Edits to a nanobody against a Shinella DUF982 domain-containing protein: interface contacts and predicted binding

Target, DUF982 domain-containing protein from Shinella: MPTTHWNRKLGILLPGALRPRFIEDIGNAMYVLAELWPVTYGKAYQRALAFCARALEGRGSAVRARLAFIAAAREARVQIVS
Starting binder, a nanobody: EVQLVESGGGLVQAGESLRLSCAASGSDSDFYSVGWYRQPPGKQREGVAAIIIEWYGIYAESVKGRFAISKANAKNTVYLQMNSLRPEDTAVYYCKVLQGPSSYWGQGTQVTVSS

Predicted complex (target, then binder):
């Protein structure tokens, strides 16, 4: 079975949101990228989708997916909170 | 290129059920996500339910326990079963797929729930 969670929550503040959304698993991260993300383009965005997909399929690393998600947040100027 | 056609919308009374269908053509089942959005009157489009990587299901809090997303692989069709409908579920419902970085949307189907 694929590993679907991160050891620590990752908080993000989506544009227009008053409170952070906390993400602790890769399925939720994919959902956020697919459905709630402020942009649908960018190299970091594409990598985040790919790494999260690989991890969910059991062909990748949850750690790499987390790092790719963080890079996508930086690219899209989505604030990361602890 | 992926093409999506929604059907199954209509006018129903509160408490009733409705099943939406989304037929996908022009591609196979290699989608990062398959899901449903809705746009209530005068409001922004919001996510309702999705299947991520064929197995990871996620739902909006407002529909958990009432709505169920499923996929019929043989027909390349995604369903949204909507039970215990409420007037606030009134919206245009859209099917969406994510294939790689590309999103494809259906044209939408109207669901109206009267009290």
């Amino acid at each position: 079975m694929p590993t679907t969670h991160w050891n620590r929550k990752l908080g993000i503040l989506l544009p227009g949101a008053l409170r952070p959304r906390f993400i602790e698993d890769i399925g939720n991260a994919m959902y956020v990228l697919a459905e709630l993300w402020p942009v649908t383009y960018g190299k970091a965005y594409q990598r985040a989708l790919a790494f999260c997909a690989r991890a969910l399929e059991g062909r990748g690393s949850a750690v790499r997916a987390r790092l790719a998600f963080i890079a996508a947040a930086r690219e899209a100027r989505v604030q990361i909170v602890s | 290129e992926v093409q999506l056609v929604e059907s199954g919308g209509g006018l129903v009374q509160a408490g009733e059920s409705l099943r939406l269908s989304c037929a996908a053509s022009g591609s196979d089942s290699d989608f990062y996500s398959v899901g449903w959005y809705r746009q209530p009157p005068g409001k922004q489009r919001e996510g309702v339910a999705a299947i991520i990587i064929e197995w990871y299901g996620i739902y909006a809090e407002s529909v958990k326990g009432r709505f169920a997303i499923s996929k019929a692989n043989a027909k390349n069709t995604v369903y949204l079963q909507m039970n215990s409908l409420r007037p606030e579920d009134t919206a245009v419902y859209y099917c969406k797929v994510l294939q790689g970085p590309s999103s494809y949307w259906g044209q939408g189907t109207q669901v109206t729930v009267s009290s």

Residue numbers run sequentially along each chain as shown. The structures described here were all modelled, and each effect on binding is likewise a computed judgement, drawn from how a structure prediction model rated the interface; nothing was measured.

The modelled site on the target was mostly helical. Its center was a hydrophobic surface formed by Met30, Tyr31, Ala34, Leu49, Ala50, Ala53 and Leu56. Polar and charged groups lay around it, chiefly Asp25, Asn28, Glu35, Gln46 and Glu57. In the starting design, binder Tyr32 (CDR1) packed on Met30, Leu49 and Ala53, while Ile52 and Ile58 (CDR2) both reached Tyr31. Binder Trp55 packed on Thr4 and hydrogen-bonded to the backbone of Leu56, and Tyr56 hydrogen-bonded to Asp25. Binder Lys96 (CDR3) formed a salt bridge with Glu35, which also accepted contact from framework Tyr37. Each mutant below was built on the working design, meaning the best design up to that point.

The first mutant, I53V+E54G, changed two neighbors in CDR2 and was scored as beneficial, a plain predicted gain. Val53 kept the contacts of Ile53 with target Ala53, Leu56 and Glu57. Residue 54 had no steady contact before or after. Removing a negative charge near target Glu57 may have helped, but the two edits were not separated. Both entered the working design.

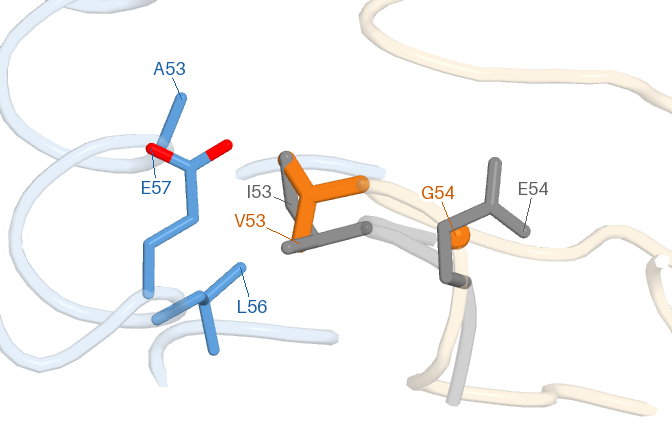
Close-up of I53V+E54G near target Ala53, Leu56 and Glu57, with the old side chains in gray, the new ones in orange and the target's residues in blue. In every panel, a dashed line is a polar contact in that particular model; some don't hold up in repeat predictions, and the text doesn't count them.

Applied to this binder, G100D in CDR3 was predicted to be strongly detrimental to binding the target. Gly100 had sat at the edge of the interface, only just within reach of target Leu49. With Asp100 the model no longer placed the binder with confidence. A likely reason is that a charged side chain suits the neighborhood of a leucine poorly. The working design was unchanged.

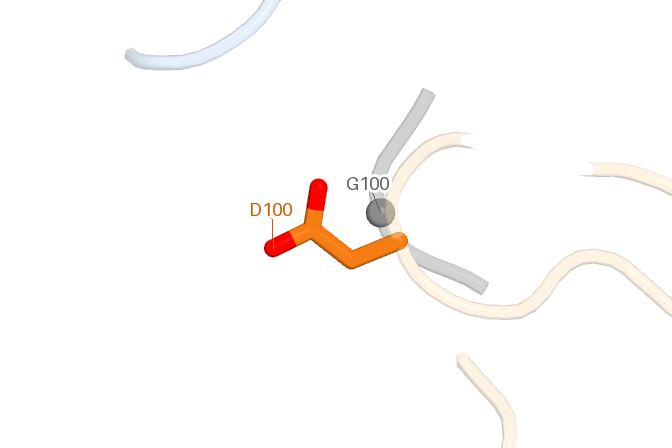
Close-up of G100D, where no target residue is close enough to be drawn.

The Y32T+P101Q mutant seemed, by prediction, to bind the target far less strongly than the working design. Tyr32 had packed on target Met30, Leu49 and Ala53, and Pro101 on Tyr45 and Gln46; neither replacement was modelled in a dependable position. Thr32 is smaller and lacks the aromatic ring, which plausibly left the hydrophobic center poorly covered. The share due to Gln101 is unknown. Neither edit was kept.

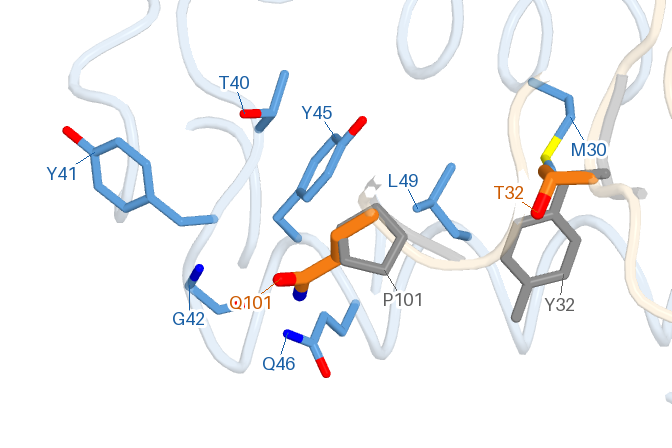
Close-up of Y32T+P101Q laid onto the earlier design's pose, with target Met30, Thr40, Tyr41, Gly42, Tyr45, Gln46 and Leu49.

The W55G+Y56S mutant looked like a worse binder than the working design in the predictions, by a plain margin. Trp55 had packed on target Pro2, Thr4 and Leu56 and hydrogen-bonded to the backbone of Leu56, while Tyr56 had packed on Asp25 and Gly27 and hydrogen-bonded to Asp25. Gly55 and Ser56 held no steady contact. The loss of two large aromatic side chains probably explains the result, though not how it divides between them. The working design stayed as it was.

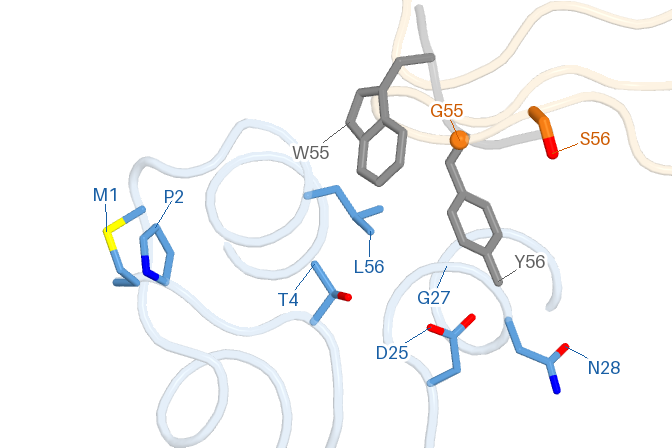
Close-up of W55G+Y56S, with target Met1, Pro2, Thr4, Asp25, Gly27, Asn28 and Leu56.

Swapping in S33Y+P101A was predicted to leave the binder a stronger binder of the target, again by a plain margin. Ser33 in CDR1 had only a hydrogen bond to target Glu35; Tyr33 kept a hydrogen bond there and added packing on Ala34 and Glu35. Ala101 still packed on Tyr45 and Gln46 despite its smaller size. The larger side chain at 33 may have supplied the gain, but the edits came together. Both were adopted.

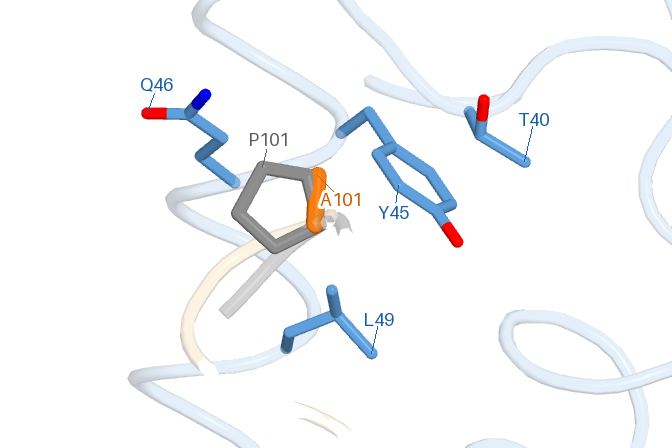
Close-up of the P101A edit, with target Thr40, Tyr45, Gln46 and Leu49.

The Y56R+I58N mutant was scored as strongly detrimental in the predictions. Tyr56 had packed on target Thr4, Asp25 and Gly27 and hydrogen-bonded to Asp25; Ile58 had packed on Tyr31. The model gave no trustworthy placement for the new side chains. Arg56 would carry a charge opposite to that of Asp25, so charge alone does not account for the loss. Polar Asn58 in place of a hydrophobic residue facing Tyr31 may have contributed. The working design was retained.

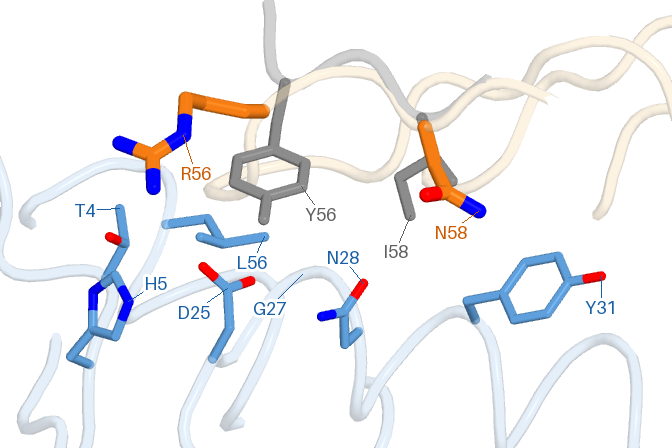
Close-up of Y56R+I58N laid onto the earlier design's pose, with target Thr4, His5, Asp25, Gly27, Asn28, Tyr31 and Leu56.

Applied to this binder, I58Y alone was predicted to be strongly detrimental to binding the target. Ile58 had packed on target Tyr31, and with Tyr58 the model lost confidence in how the binder sat. Tyrosine is bulkier than isoleucine and carries a polar hydroxyl, so size or polarity may be the difficulty at this position. The edit was dropped.

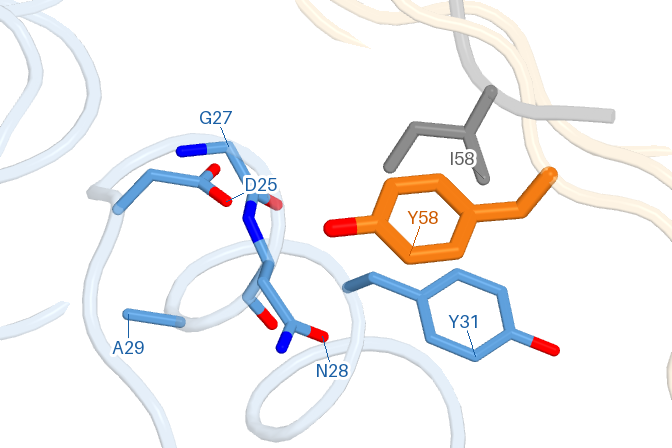
Close-up of I58Y, with target Asp25, Gly27, Asn28, Ala29 and Tyr31.

The I52A mutant seemed, by prediction, to bind the target far less strongly than the working design. Ile52 had packed on target Gly27, Met30 and Leu56, near the middle of the CDR2 contact. Alanine is also hydrophobic but much smaller, and no reliable arrangement was found for it. The probable cause is lost hydrophobic bulk. Ile52 remained in the working design.

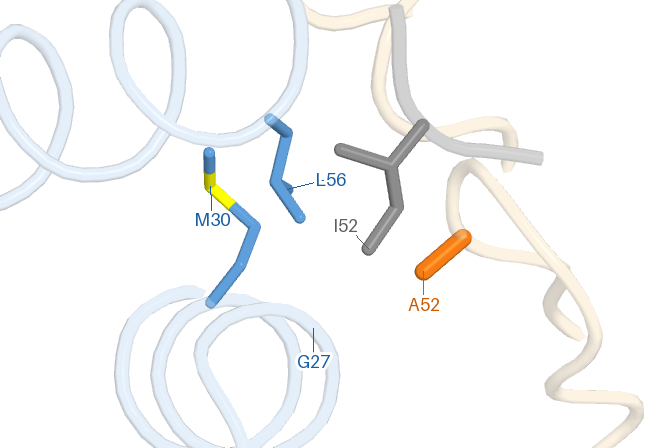
Close-up of I52A, with target Gly27, Met30 and Leu56.

The S103H mutant looked like neither a better nor a worse binder than the working design in the predictions. Ser103, late in CDR3, had no steady contact, whereas His103 packed on target Thr40. Binder Leu98 also regained packing on Leu49. These added contacts brought no predicted benefit, and the contacts themselves do not show why. The edit was not carried forward.

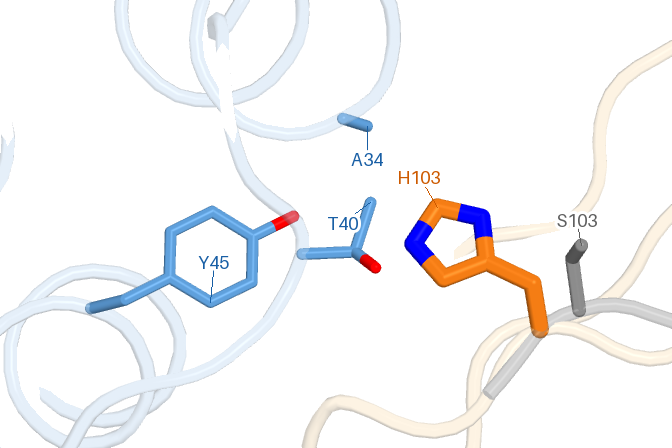
Close-up of S103H, with target Ala34, Thr40 and Tyr45.

Swapping in W55G alone was predicted to leave the binder a far weaker binder of the target. Trp55 had packed on target Thr4 and Leu56 and hydrogen-bonded to the backbone of Leu56. Glycine has no side chain to do either, and the modelled pose became unreliable. This single edit indicates that losing the tryptophan was enough for a large predicted penalty. Trp55 stayed in the working design.

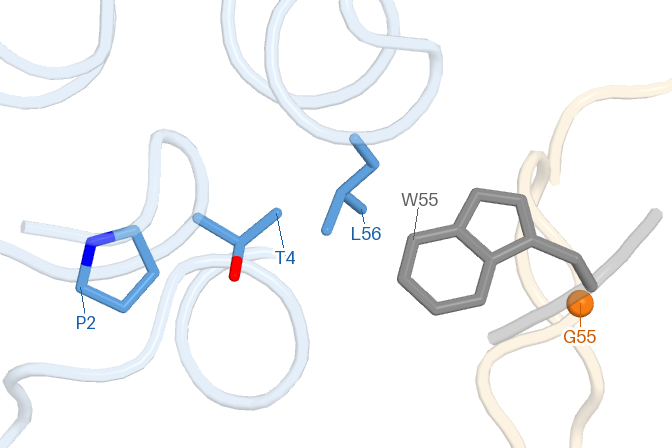
Close-up of W55G, with target Pro2, Thr4 and Leu56.

The Y56T+L98F mutant was scored as strongly detrimental in the predictions. Tyr56 had packed on target Thr4, Asp25 and Gly27 and hydrogen-bonded to Asp25, while Leu98 in CDR3 had packed on Ala34. Neither new side chain could be placed with confidence. Thr56 gives up an aromatic ring, and Phe98 puts a larger one where a leucine had fitted against a small alanine; either change could be responsible. Neither was retained.

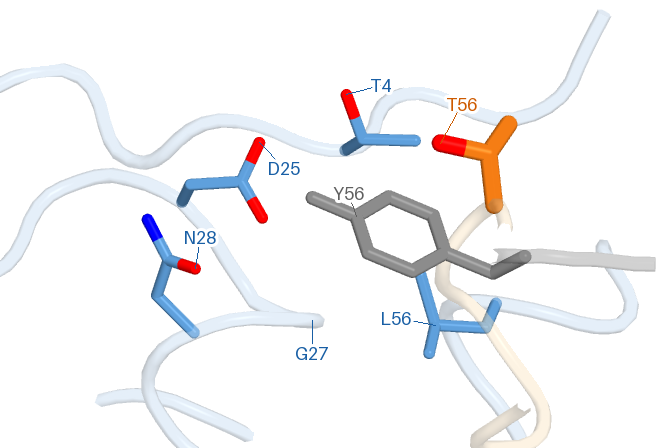
Close-up of the Y56T edit laid onto the earlier design's pose, with target Thr4, Asp25, Gly27, Asn28 and Leu56.

Applied to this binder, F31I in CDR1 was predicted to be beneficial for binding the target, by a plain margin. Neither Phe31 nor Ile31 held a steady contact with the target. Nearby, binder Tyr32 gained packing on Ala50 and lost it on Met30, and Leu98 packed on Leu49 again. The direct contacts of residue 31 do not explain the gain; an indirect effect on the loop is possible but was not shown. Ile31 joined the working design.

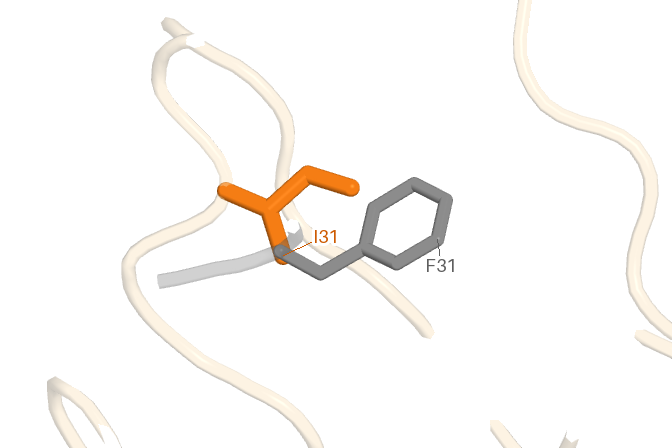
Close-up of F31I, where no target residue is close enough to be drawn.

The Y56H+I58L mutant seemed, by prediction, to bind the target less strongly than the working design. His56 lost the packing on target Asp25 and Gly27 and the hydrogen bond to Asp25, while Leu58 still packed on Tyr31. Binder Trp55 shifted, giving up Thr4 and forming a hydrogen bond to Asp25. That new bond evidently did not rescue the mutant, and the contacts do not show which edit did the harm. The working design was unchanged.

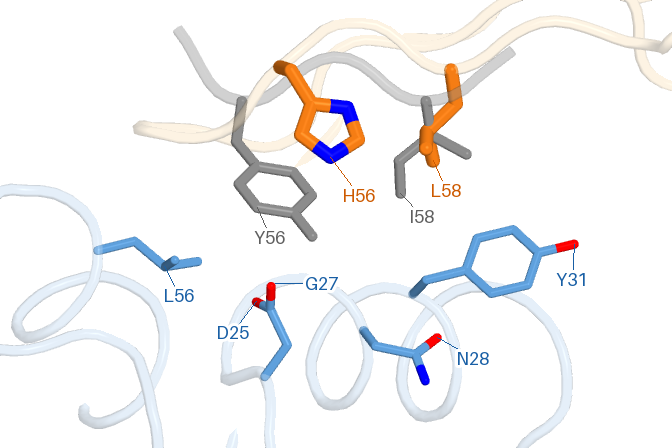
Close-up of Y56H+I58L, with target Asp25, Gly27, Asn28, Tyr31 and Leu56.

The Y32F+Y33F mutant looked like a worse binder than the working design in the predictions. Both edits kept the aromatic ring and removed a hydroxyl. Phe32 still packed on target Leu49 and Ala53 but exchanged Ala50 for Met30; Phe33 still packed on Tyr31, Ala34 and Glu35 but lost the hydrogen bond to Glu35. Most packing survived, so the lost polarity may matter, at one position or both. Both tyrosines stayed.

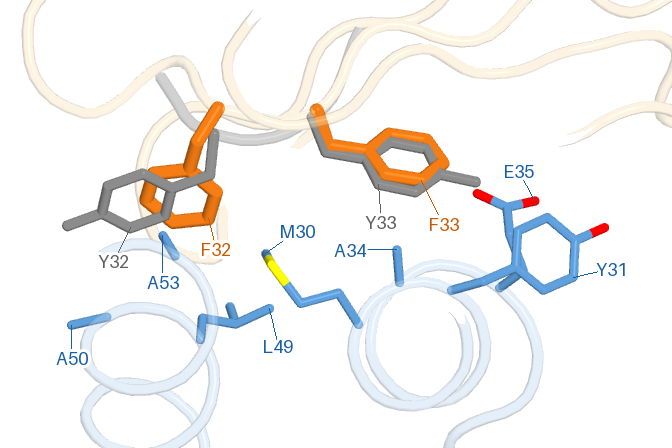
Close-up of Y32F+Y33F, with target Met30, Tyr31, Ala34, Glu35, Leu49, Ala50 and Ala53.

Swapping in Y32L+L98I was predicted to leave the binder a far weaker binder of the target. Tyr32 had packed on target Leu49, Ala50 and Ala53, but Leu32 packed only on Met30. Ile98 kept Ala34 and lost Leu49. Binder Lys96 gained a hydrogen bond to the backbone of Ala34, which did not make up the deficit. Leucine is hydrophobic but lacks the broad ring of tyrosine, a probable part of the problem. Neither edit was adopted.

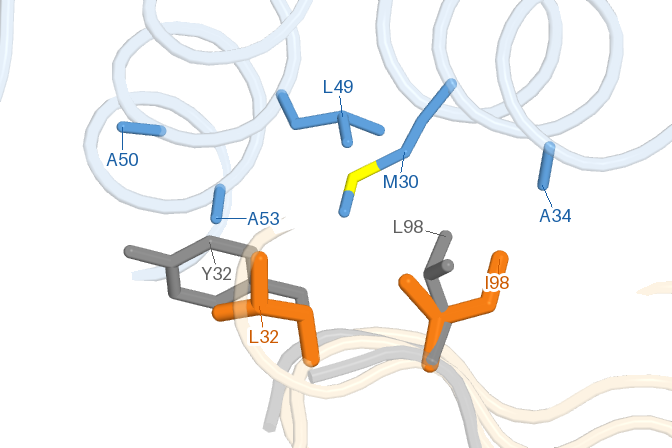
Close-up of Y32L+L98I, with target Met30, Ala34, Leu49, Ala50 and Ala53.

The Y33M+Y56F mutant was scored as beneficial, a plain predicted gain. Met33 kept packing on target Ala34 and Glu35 but lost Tyr31 and the hydrogen bond to Glu35. Phe56 lost all steady contact, including the hydrogen bond to Asp25, which Trp55 now made instead. Similar Trp55 changes had accompanied the weaker Y56H+I58L mutant, so they cannot explain the gain by themselves. Hydrophobic side chains may suit these two positions, but their effects were not isolated. Both edits entered the working design.

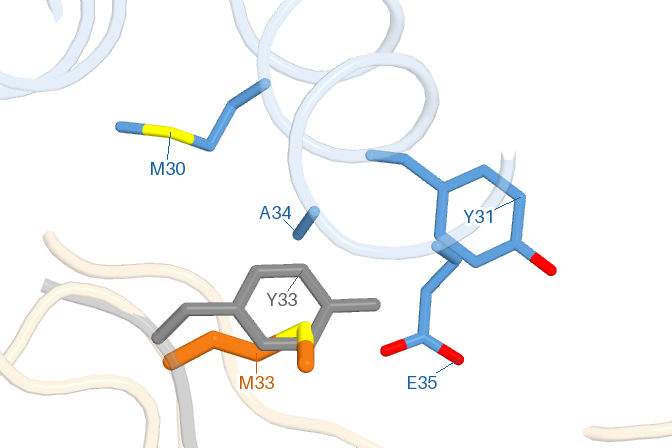
Close-up of the Y33M edit, with target Met30, Tyr31, Ala34 and Glu35.

Applied to this binder, I52M+W55L was predicted to be strongly detrimental to binding the target. Met52 preserved the packing of Ile52 on target Met30 and Tyr31. Trp55, by contrast, had packed on Asp25, Gly27, Asn28 and Leu56 and hydrogen-bonded to Asp25, and Leu55 held none of this steadily. Loss of the large aromatic side chain is the likelier cause, although Met52 was not tested alone. The working design kept Ile52 and Trp55.

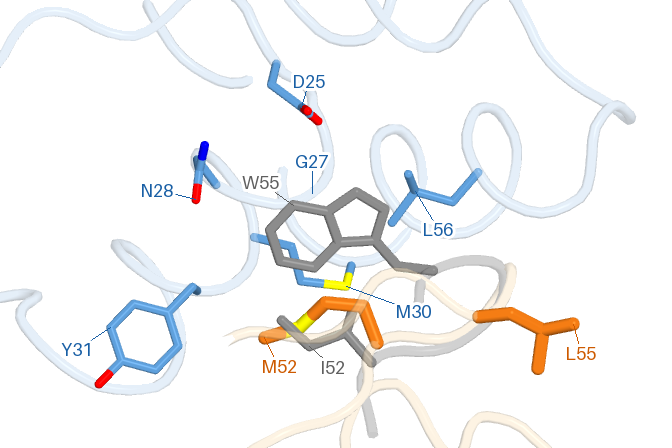
Close-up of I52M+W55L, with target Asp25, Gly27, Asn28, Met30, Tyr31 and Leu56.

The G54S mutant seemed, by prediction, to bind the target about as strongly as the working design. Gly54 had made only marginal contact with target Leu56, and Ser54 made none that was steady. Trp55 moved away from Asp25 and Gly27, returning to Thr4 and the backbone of Leu56. Its two sets of contacts may be roughly interchangeable here. Gly54 was kept.

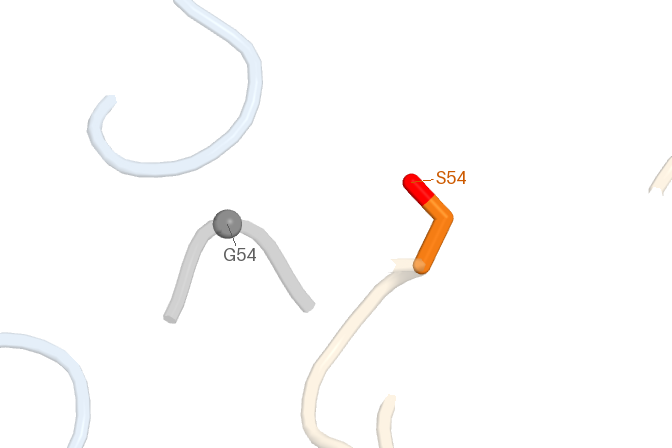
Close-up of G54S with the old binder laid onto the new pose, where no target residue is close enough to be drawn.

The I58Y mutant, now tried on the later working design, looked like a worse binder than that design in the predictions, by a plain margin. Tyr58 retained the packing of Ile58 on target Tyr31. Binder Val53 gained packing on Leu56, while Trp55 lost its hydrogen bond to Asp25 and its packing on Asp25 and Gly27. Because Tyr31 was still contacted, the extra bulk or polarity of tyrosine may again have been unfavorable. The edit was not kept.

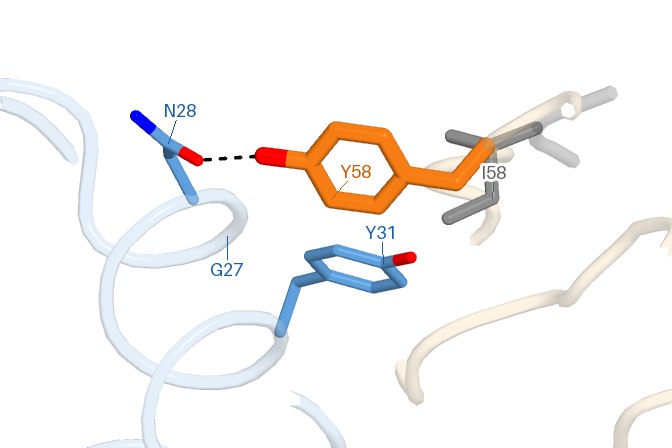
Close-up of I58Y, with target Gly27, Asn28 and Tyr31.

The best design overall was therefore the one reached with Y33M+Y56F. It carried F31I, S33M, I53V, E54G, Y56F and P101A relative to the start, and was predicted to bind far better than the starting design.

Final binder: EVQLVESGGGLVQAGESLRLSCAASGSDSDIYMVGWYRQPPGKQREGVAAIIVGWFGIYAESVKGRFAISKANAKNTVYLQMNSLRPEDTAVYYCKVLQGASSYWGQGTQVTVSS

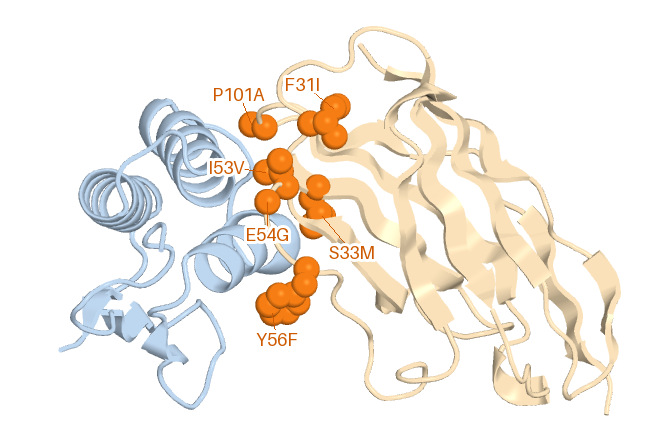
The whole final complex, with the target in pale blue, the binder in pale orange and the side chains that differ from the start as orange spheres.

Taken together, the predictions favored a binder that covers the target's hydrophobic helical surface with well-sized side chains and keeps its polar contacts at the edges. The clearest requirement was Trp55, beside target Asp25, Gly27, Asn28 and Leu56: glycine alone was strongly unfavorable, and leucine failed in company with I52M. Ile52 needed its bulk against Met30 and Tyr31, since alanine alone was also strongly unfavorable. At 58, isoleucine facing Tyr31 was favored over tyrosine in two backgrounds; asparagine and leucine also fared worse, but only alongside changes at 56.

Tyr32 was the favored residue over Met30, Leu49, Ala50 and Ala53. Threonine, leucine and phenylalanine there all accompanied losses, each with a second edit. At 33, methionine against Ala34 and Glu35 was part of the best design, and at 56 phenylalanine was, even without steady contact; the separate value of each is unresolved. In CDR3, the predictions favored keeping Leu98 near Ala34, a small residue at 101 near Tyr45, and no negative charge at 100. Lys96 and Tyr37 both engaged Glu35 and are sensible to preserve, though neither was tested. Positions 54 and 103 appeared tolerant of G54S and S103H. The main things to avoid were shrinking the side chains at 52 and 55, enlarging the one at 58, and counting new contacts as proof of a gain.